Designing a nanobody against a cupin type-2 domain-containing protein

The target is a cupin type-2 domain-containing protein from leotiomyceta: MSPQTSTIEPIDDDVELGPGRDIPTDGIPVNFVPAKAGDIIKLGLITCRVLEDGSRTDNRIGAAEFTLPPKLKGPPAHWHEMHDETFLTTKGTIRYHLPKADGTEDIIDAHEGDYVTVPTRAPHTFSNPTDQEVKFFNTYTPAYYINYFKLLGTYVQEGRPISDKEHLDAMSNYATLRVPKKYLEKKDK

The starting nanobody, numbered sequentially like the target, is: DVQLVESGGGVVQPGGSLRLSCVASGYTSSIFVYGWYRQAPGKEREKVAHIIGRDLTLYADSAKGRFTISRDESKNTVYLQMNSLRPEDTAAYYCRAIDGRTGKFYWGQGTLVTVSS

Predicted structure:
């Protein structure tokens, strides 16, 4: 394919819609979430600001902003069977931990503007080892996984303890599995 | 909406086997997690097994090694094969589905399993 110009020009031509067609101005609202708005879910020391819970996009797009305090160790290492997940670092540096079968892990430090894609079944977790607050923009396709954060938020709000078994069961309801402990510990033997 | 109908319960002697079935109907295309739960008289309902997608399975400690959850997608049916049954397995058994689009839980009406000599 040979280029006809050295630059991409603005579209100059117009478009004609078919007979009886107008622009779709009804029933398709654009949703705007200002930076200080959004539904806030407290997940212990982590803040989750829900930007799109999937309800406006037939479960195709889930999105939230996460804020991690300094020195956060992060959630247990896990993987997802149903959704792909993305991370865009918007403030600070986030450390990703990628467990391997031999009990070691790969480490990725993601700085502002860095992007991480976690496909289904990729074991991972994250932490904030720095002295500064960090933030990332997080997406889920499909959006279903946001319901897990809503559930966890209710546990925190109610203040009741839940057992490890209740945690693991709640994770599995959202197709999320904890990496077994044997893959998280190096053995001398 | 989704409807779940369990069947296959009954009375069996210790050491016996039963196969429970759960037929899902209605708008099932968004269901990706199914489970079996049970409730013995005077006790809280407890997880027996989950199946995620087609074939990823998880079991409660009490069921591991004796029970098998499986799914036949063509029949919209989830099974619980229960072997080496014990009196403490006596309970009402419930099928549960989770709608991935809405997050809504659906429960069946249950099927009774009695293990007695």
């Amino acid at each position: 394919m040979s280029p006809q110009t050295s630059t991409i020009e603005p579209i100059d031509d117009d478009v004609e819609l078919g007979p009886g067609r107008d622009i779709p101005t009804d029933g398709i609202p654009v949703n705007f979430v200002p930076a200080k708005a959004g539904d806030i879910i407290k997940l212990g020391l982590i803040t989750c600001r829900v930007l799109e819970d999937g309800s406006r996009t037939d479960n195709r797009i889930g999105a939230a902003e996460f804020t991690l305090p300094p020195k956060l160790k992060g959630p247990p290492a896990h993987w997802h069977e149903m959704h792909d997940e993305t991370f865009l670092t918007t403030k600070g540096t986030i450390r990703y931990h990628l467990p391997k079968a031999d009990g070691t892990e790969d480490i990725i430090d993601a700085h502002e503007g860095d992007y991480v894609t976690v496909p289904t079944r990729a074991p991972h977790t994250f932490s904030n080892p720095t002295d500064q607050e960090v933030k990332f923009f997080n997406t889920y396709t499909p959006a279903y996984y946001i319901n897990y954060f809503k559930l966890l938020g209710t546990y925190v709000q109610e203040g009741r303890p839940i057992s490890d078994k209740e945690h693991l069961d709640a994770m599995s309801n959202y197709a999320t599995l904890r990496v077994p402990k044997k893959y998280l510990e190096k053995k001398d033997k | 909406d989704v409807q779940l109908v369990e069947s296959g319960g009954g009375v069996v002697q210790p050491g016996g086997s039963l196969r429970l079935s759960c037929v899902a109907s209605g708008y099932t295309s968004s269901i990706f997690v199914y489970g079996w739960y049970r409730q013995a008289p005077g006790k809280e309902r407890e997880k027996v097994a989950h199946i995620i997608g087609r074939d990823l399975t998880l079991y409660a400690d009490s069921a591991k090694g004796r029970f098998t959850i499986s799914r036949d997608e063509s029949k919209n049916t989830v099974y619980l094969q229960m072997n080496s049954l014990r009196p403490e397995d006596t309970a009402a058994y419930y099928c549960r589905a989770i709608d991935g689009r809405t997050g809504k839980f659906y429960w069946g009406q249950g099927t009774l399993v009695t293990v007695s000599s």

All structures and outcomes here are computed predictions, and none has been confirmed by experiment.

What happens when the binder takes Leu56Val in CDR2 and Gly100Tyr in CDR3? Predicted affinity increases, and both changes are carried forward. Gly100 offers only a backbone hydrogen bond to the target's Asn59, whereas the tyrosine lies against target residues Asn59, Met82, Pro142 and Tyr144. The shorter Val56 still meets the target's Glu81 but loses Leu177. Covering a largely nonpolar patch with an aromatic ring is the likelier source of the gain, though neither change is tested alone.

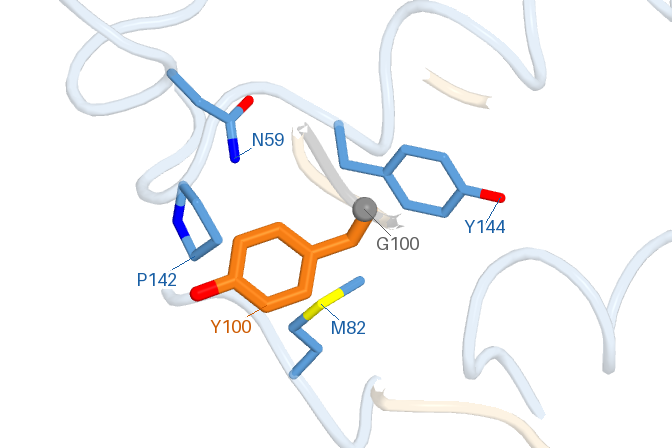
Gly100Tyr, with the old residue in gray, the new side chain in orange and target residues Asn59, Met82, Pro142 and Tyr144 in blue. Throughout, dashed lines are the polar contacts of just the one model drawn; some don't hold up in repeat predictions, and the text doesn't count them.

How does this design respond to Ile31Arg, Phe32Asn, Val56Ile and Ile98Leu? The calculation strongly disfavors the set, and it is dropped. Beforehand, the binder's Phe32 rests on the target's Glu81, Met82 and Ala175, and its Ile98 on Tyr144 and Asn173. The variant has no reliable placement, so its contacts are unknown. Disturbing both patches at once may be costly, but no single change can be blamed.

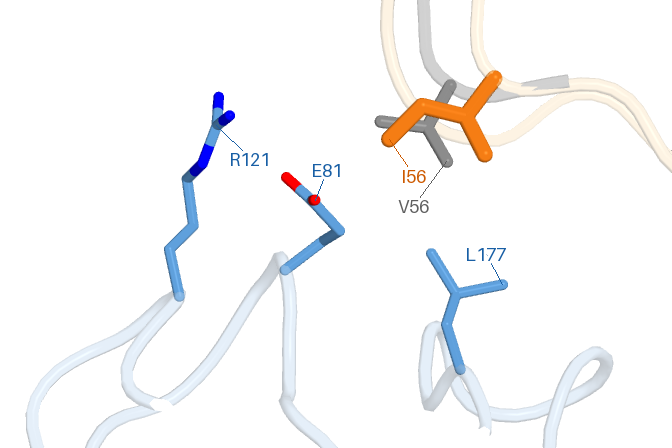
Val56Ile with target residues Glu81, Arg121 and Leu177.

What about Val33His, Ile52Leu, Val56Glu and Arg101Asn? Predicted affinity falls sharply, so the best design so far stands. With no dependable model of this complex, only the old contacts offer clues. The binder's Val56 sits against the target's Glu81, where another glutamate could be repelled. Its Ile52 fits among target residues Glu81, Ser172, Ala175 and Leu177, a niche that may not suit leucine's different branching.

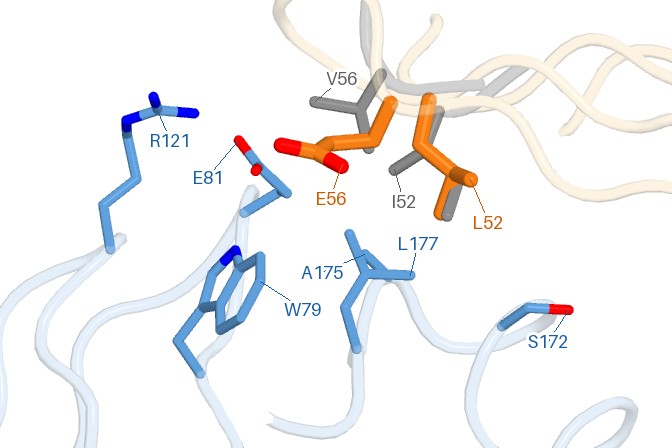
Ile52Leu and Val56Glu with target residues including Glu81, Ser172, Ala175 and Leu177.

Does Phe105Ser, alone in CDR3, make a difference? It lowers predicted affinity and is not kept. The binder's phenylalanine only grazes the target's Asn173, and serine makes no lasting contact. So small a contact hardly explains the loss, and the ring may instead help support the shape of CDR3.

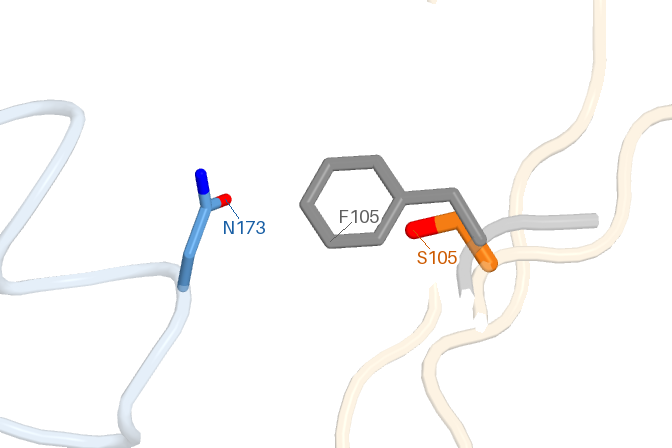
Phe105Ser with target residue Asn173.

Where do Phe32Leu and Arg101Lys lead? The pair is disfavored by the calculation and set aside. The binder's Leu32 holds on to the target's Met82 but gives up the ring's contacts with Glu81 and Ala175. Lys101 stays against the target's Asn59 and adds a salt bridge to Asp58. One reading is that the new charge pair cannot repay the lost packing, although the two changes are not separated.

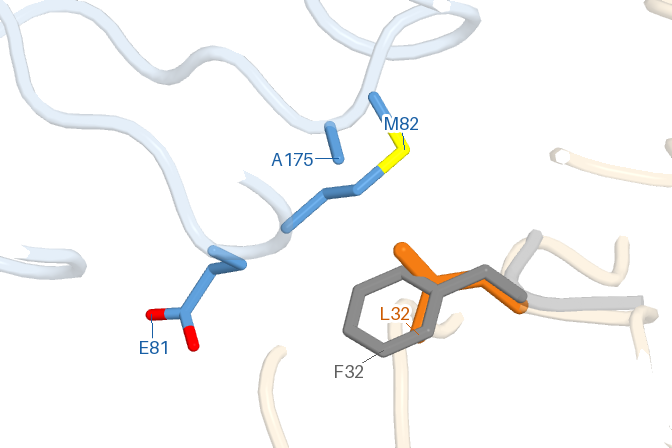
Phe32Leu with target residues Glu81, Met82 and Ala175.

What comes of Ser30Gly, Ile31Arg and Val33Ile in CDR1, together with Val56Ile? Predicted affinity rises, making this the best design so far. Where Val33 only brushes the target, Ile33 settles against its Met82, Asn173, Tyr174 and Ala175. The binder's Ile56 reaches the target's Leu177 as well as Glu81, Arg31 lightly meets Met82 and Pro142, and position 30 stays clear.

Elsewhere in the binder, Tyr100 gains packing and a hydrogen bond with the target's His83, Leu58 meets the target's Ser172, and Phe32 loses its packing. The slightly larger isoleucines plausibly fill space that the valines leave open, but the credit belongs to the group. Ile31Arg and Val56Ile also appear in the second step, so a disfavored set does not condemn each of its members.

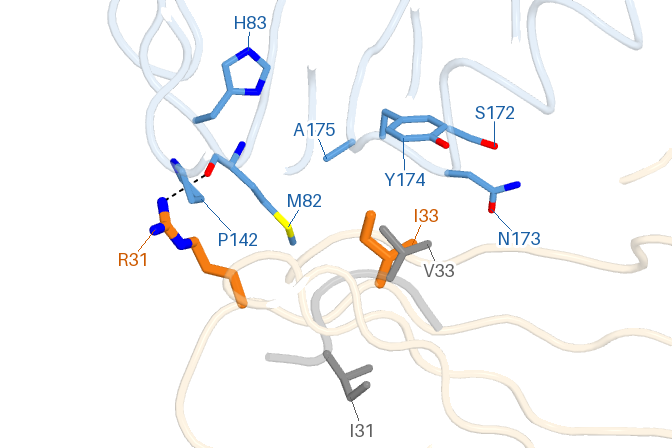
Val33Ile and Ile31Arg with target residues including Met82, Pro142, Asn173, Tyr174 and Ala175.

How do His50Leu, Arg96Tyr, Thr102Asp and Phe105Tyr fare? Predicted affinity decreases, and none is retained. The binder loses the hydrogen bonds from His50, Arg96 and Thr102 to the target's Ser172, Asn173 and Asn59, respectively. Leu50 still rests on Ser172, but the other new side chains only skim the target, and the binder's Arg101 loses a salt bridge to Asp58. Its Lys47 gains a hydrogen bond to Asn173, apparently too little to offset these losses and the thinner packing of Ile33 and Ile98.

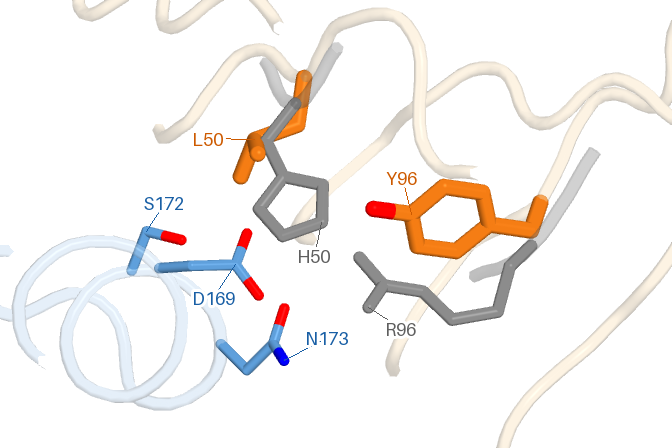
His50Leu and Arg96Tyr with target residues Asp169, Ser172 and Asn173.

What if Ile33Phe and His50Phe are made together? The calculation disfavors them heavily, and both are discarded. The binder can no longer be placed with confidence. Its Ile33 already fits against the target's Met82 and Asn173 to Ala175, so a phenyl ring may overfill that space. Phe50, meanwhile, could not reproduce histidine's hydrogen bond to the target's Ser172.

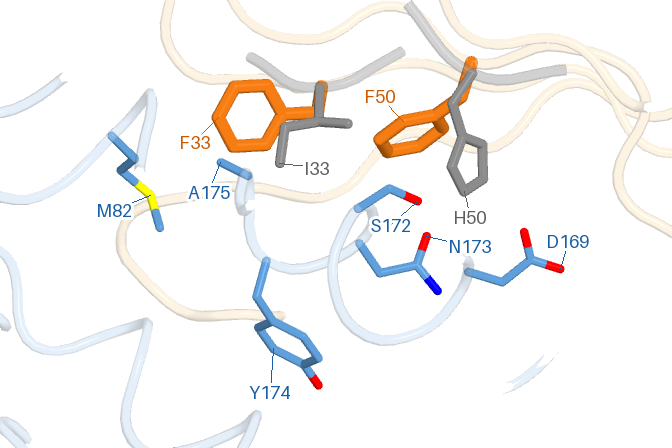
Ile33Phe and His50Phe with target residues including Met82, Ser172, Asn173 and Tyr174.

Which way do Ile52Ser, Ile56Trp, Arg101His and Gly103Ile move the design? Predicted affinity drops steeply, and the step is abandoned. In the best design so far, Ile52 and Ile56 together cover the target's Glu81, Ser172, Ala175 and Leu177, Arg101 pairs with its Asp58, and Gly103 lies just within reach of its Tyr144. Serine could leave a hollow, histidine could forfeit the charge pair, and the larger residues could clash, but there is no trustworthy structure to decide among these.

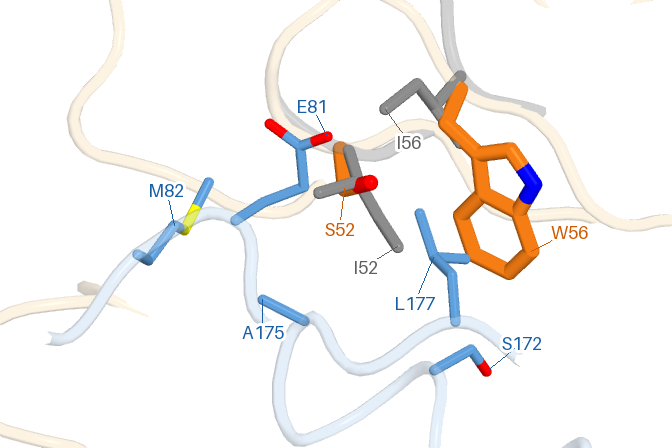
Ile56Trp and Ile52Ser, overlaid on the earlier design's pose, with target residues Glu81, Met82, Ser172, Ala175 and Leu177.

What does Leu58Gly in CDR2 do by itself? It is favored by the calculation and joins the best design so far. Leucine leans on the target's Ser172 and Leu177, while glycine has no stable contact. The hydrogen bond to Ser172 passes from the binder's His50 to its framework residue Lys47. Removing the side chain may let this edge of the binder settle differently, though the contacts alone do not explain the gain.

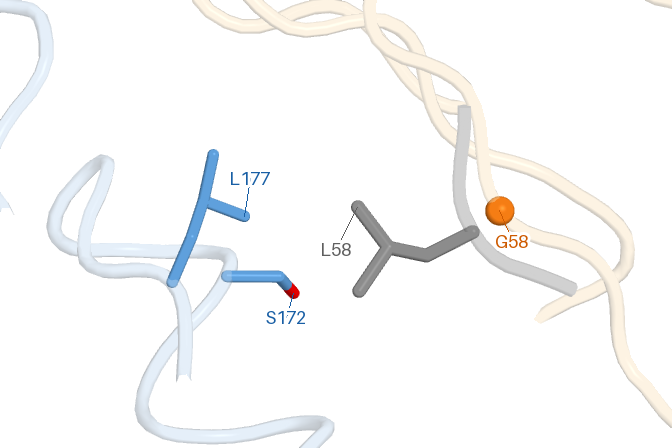
Leu58Gly with target residues Ser172 and Leu177.

How does CDR3 take Thr102Asn and Gly103Leu? A large decrease in predicted affinity follows, and the earlier residues stay. The binder's Thr102 makes a backbone hydrogen bond with the target's Asn59, and Gly103 grazes the target's Tyr144. The variant's position is uncertain. Glycine allows backbone angles that leucine resists, so a distorted or crowded loop is a reasonable guess.

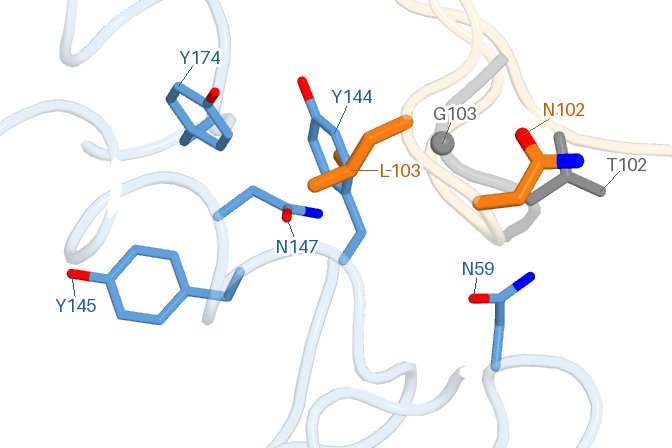
Gly103Leu and Thr102Asn, overlaid on the earlier design's pose, with target residues including Asn59, Tyr144 and Tyr145.

What is the effect of Tyr59Arg in the binder's CDR2? Predicted affinity is essentially unchanged, and the tyrosine is kept. Neither side chain has a persistent contact with the target, which probably explains why trading a ring for a positive charge matters so little.

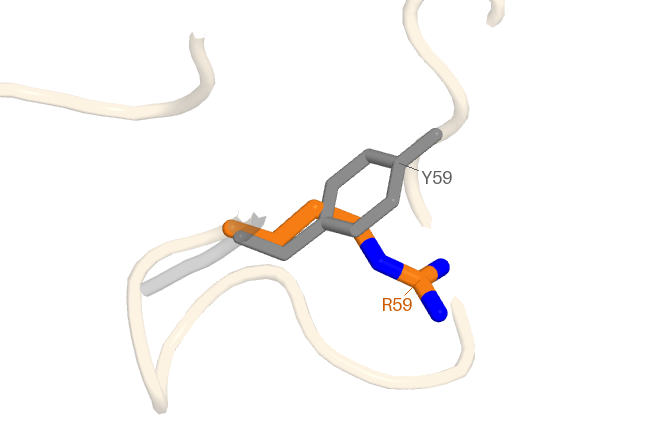
Tyr59Arg, with no target residue near enough to be drawn.

What follows from Gly53Asp, Tyr59Gly, Ile98Val and Thr102Met? This combination is strongly disfavored by the calculation and goes no further. The binder's Val98 keeps the target's Tyr144 but loses Asn173, and Met102 lacks the backbone hydrogen bond to the target's Asn59. Asp53 presses a charged group against the target's nonpolar Met82, which glycine only brushes. The binder's Lys47 also loses packing on Asp169 and shifts its hydrogen bond from Ser172 to Asn173. These disturbances seem to outweigh a new hydrogen bond from the binder's Arg31 to the backbone of Glu81.

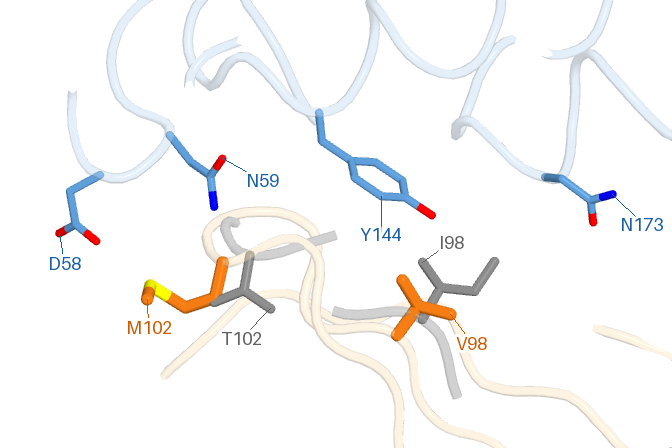
Ile98Val and Thr102Met with target residues Asp58, Asn59, Tyr144 and Asn173.

How does the calculation judge Ile33Met, Ile52Tyr, Tyr59Ile and Tyr100Arg? It predicts much lower affinity, and the set is rejected. By now the binder's Tyr100 nestles among the target's Met82, His83, Pro142, Tyr144, Tyr174 and Ala175, with hydrogen bonds to His83 and the backbone of Tyr174. A flexible, charged arginine seems a poor substitute. However, the well-packed Ile33 and Ile52 change too, and no credible complex emerges to show which loss matters most.

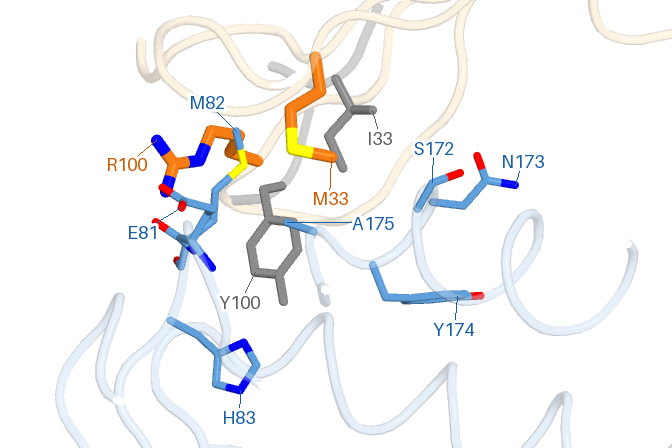
Tyr100Arg and Ile33Met, overlaid on the earlier design's pose, with target residues including Met82, His83, Tyr174 and Ala175.

What happens with Arg31Ile, Ile56Val, Gly58Leu and Asp99Val? Predicted affinity decreases greatly, leaving the best design so far in place. The first three changes restore earlier residues. The binder's Val56 and Leu58 both reach the target's Leu177, and Phe32 returns to Glu81 and Met82. However, binder residue Ile33 loses Met82, Ile52 loses Ser172, and Tyr100 loses its hydrogen bond to His83, suggesting a poorer central fit. Position 99 has no steady contact either way, so any effect there is probably indirect.

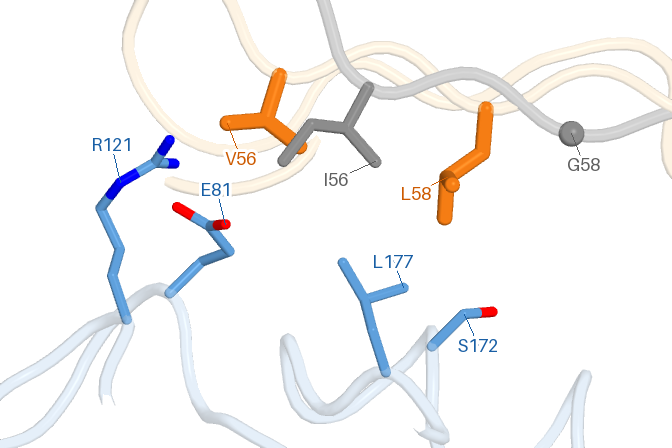
Ile56Val and Gly58Leu with target residues Glu81, Arg121, Ser172 and Leu177.

What does Gly53Phe do on its own in CDR2? The calculation disfavors it by a wide margin, so glycine remains. The binder's Gly53 just meets the target's Met82, and the variant finds no convincing binding position. There may be too little room for a ring, or the loop may need glycine's flexibility. Either idea also fits the earlier step containing Gly53Asp.

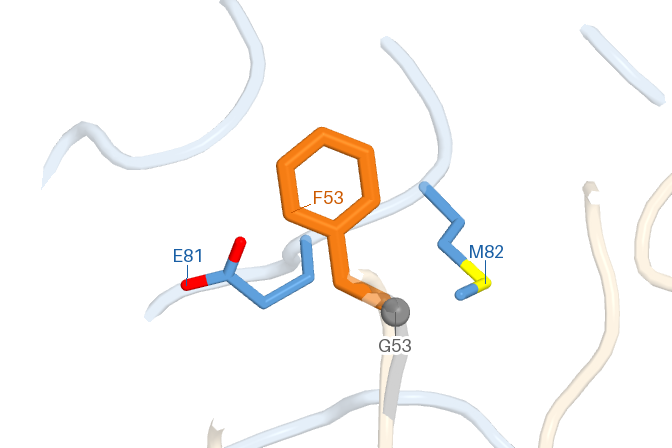
Gly53Phe, overlaid on the earlier design's pose, with target residues Glu81 and Met82.

The best design overall comes from the Leu58Gly step, and it has a confidently modelled interface and far higher predicted affinity than the start. It carries Ser30Gly, Ile31Arg, Val33Ile, Leu56Ile, Leu58Gly and Gly100Tyr: DVQLVESGGGVVQPGGSLRLSCVASGYTSGRFIYGWYRQAPGKEREKVAHIIGRDITGYADSAKGRFTISRDESKNTVYLQMNSLRPEDTAAYYCRAIDYRTGKFYWGQGTLVTVSS

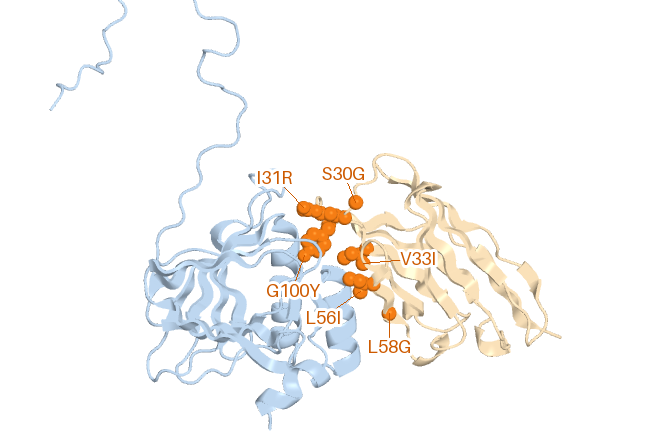
The whole final complex, with the target in pale blue, the binder in pale orange and the side chains that differ from the start as orange spheres.

Against this target, the predictions favor a tyrosine at binder position 100, where it covers the patch around the target's Met82, Pro142 and Tyr144 and hydrogen bonds to His83 and the backbone of Tyr174. They also favor medium-sized, branched nonpolar side chains: isoleucine at 33 against the target's Met82 and Asn173 to Ala175, at 52 and 56 around its Glu81, and at 98 against its Tyr144 and Asn173. Polar contacts complete the interface, with the binder's Lys47 engaging the target's Asp169 and Ser172, Arg96 bonding to its Asn173, and Thr102 making a backbone hydrogen bond with its Asn59.

Single changes support glycine at binder positions 53 and 58 and phenylalanine at 105, while position 59 accepts arginine with little effect. The calculation disfavors a ring at 53 and, on the weaker evidence of grouped changes, aromatic residues at 33, 52 or 56, bulk at 103, acidic residues at 53 or 56, and nonpolar replacements for His50. On the whole, it prefers side chains that fit closely while preserving the surrounding hydrogen bonds.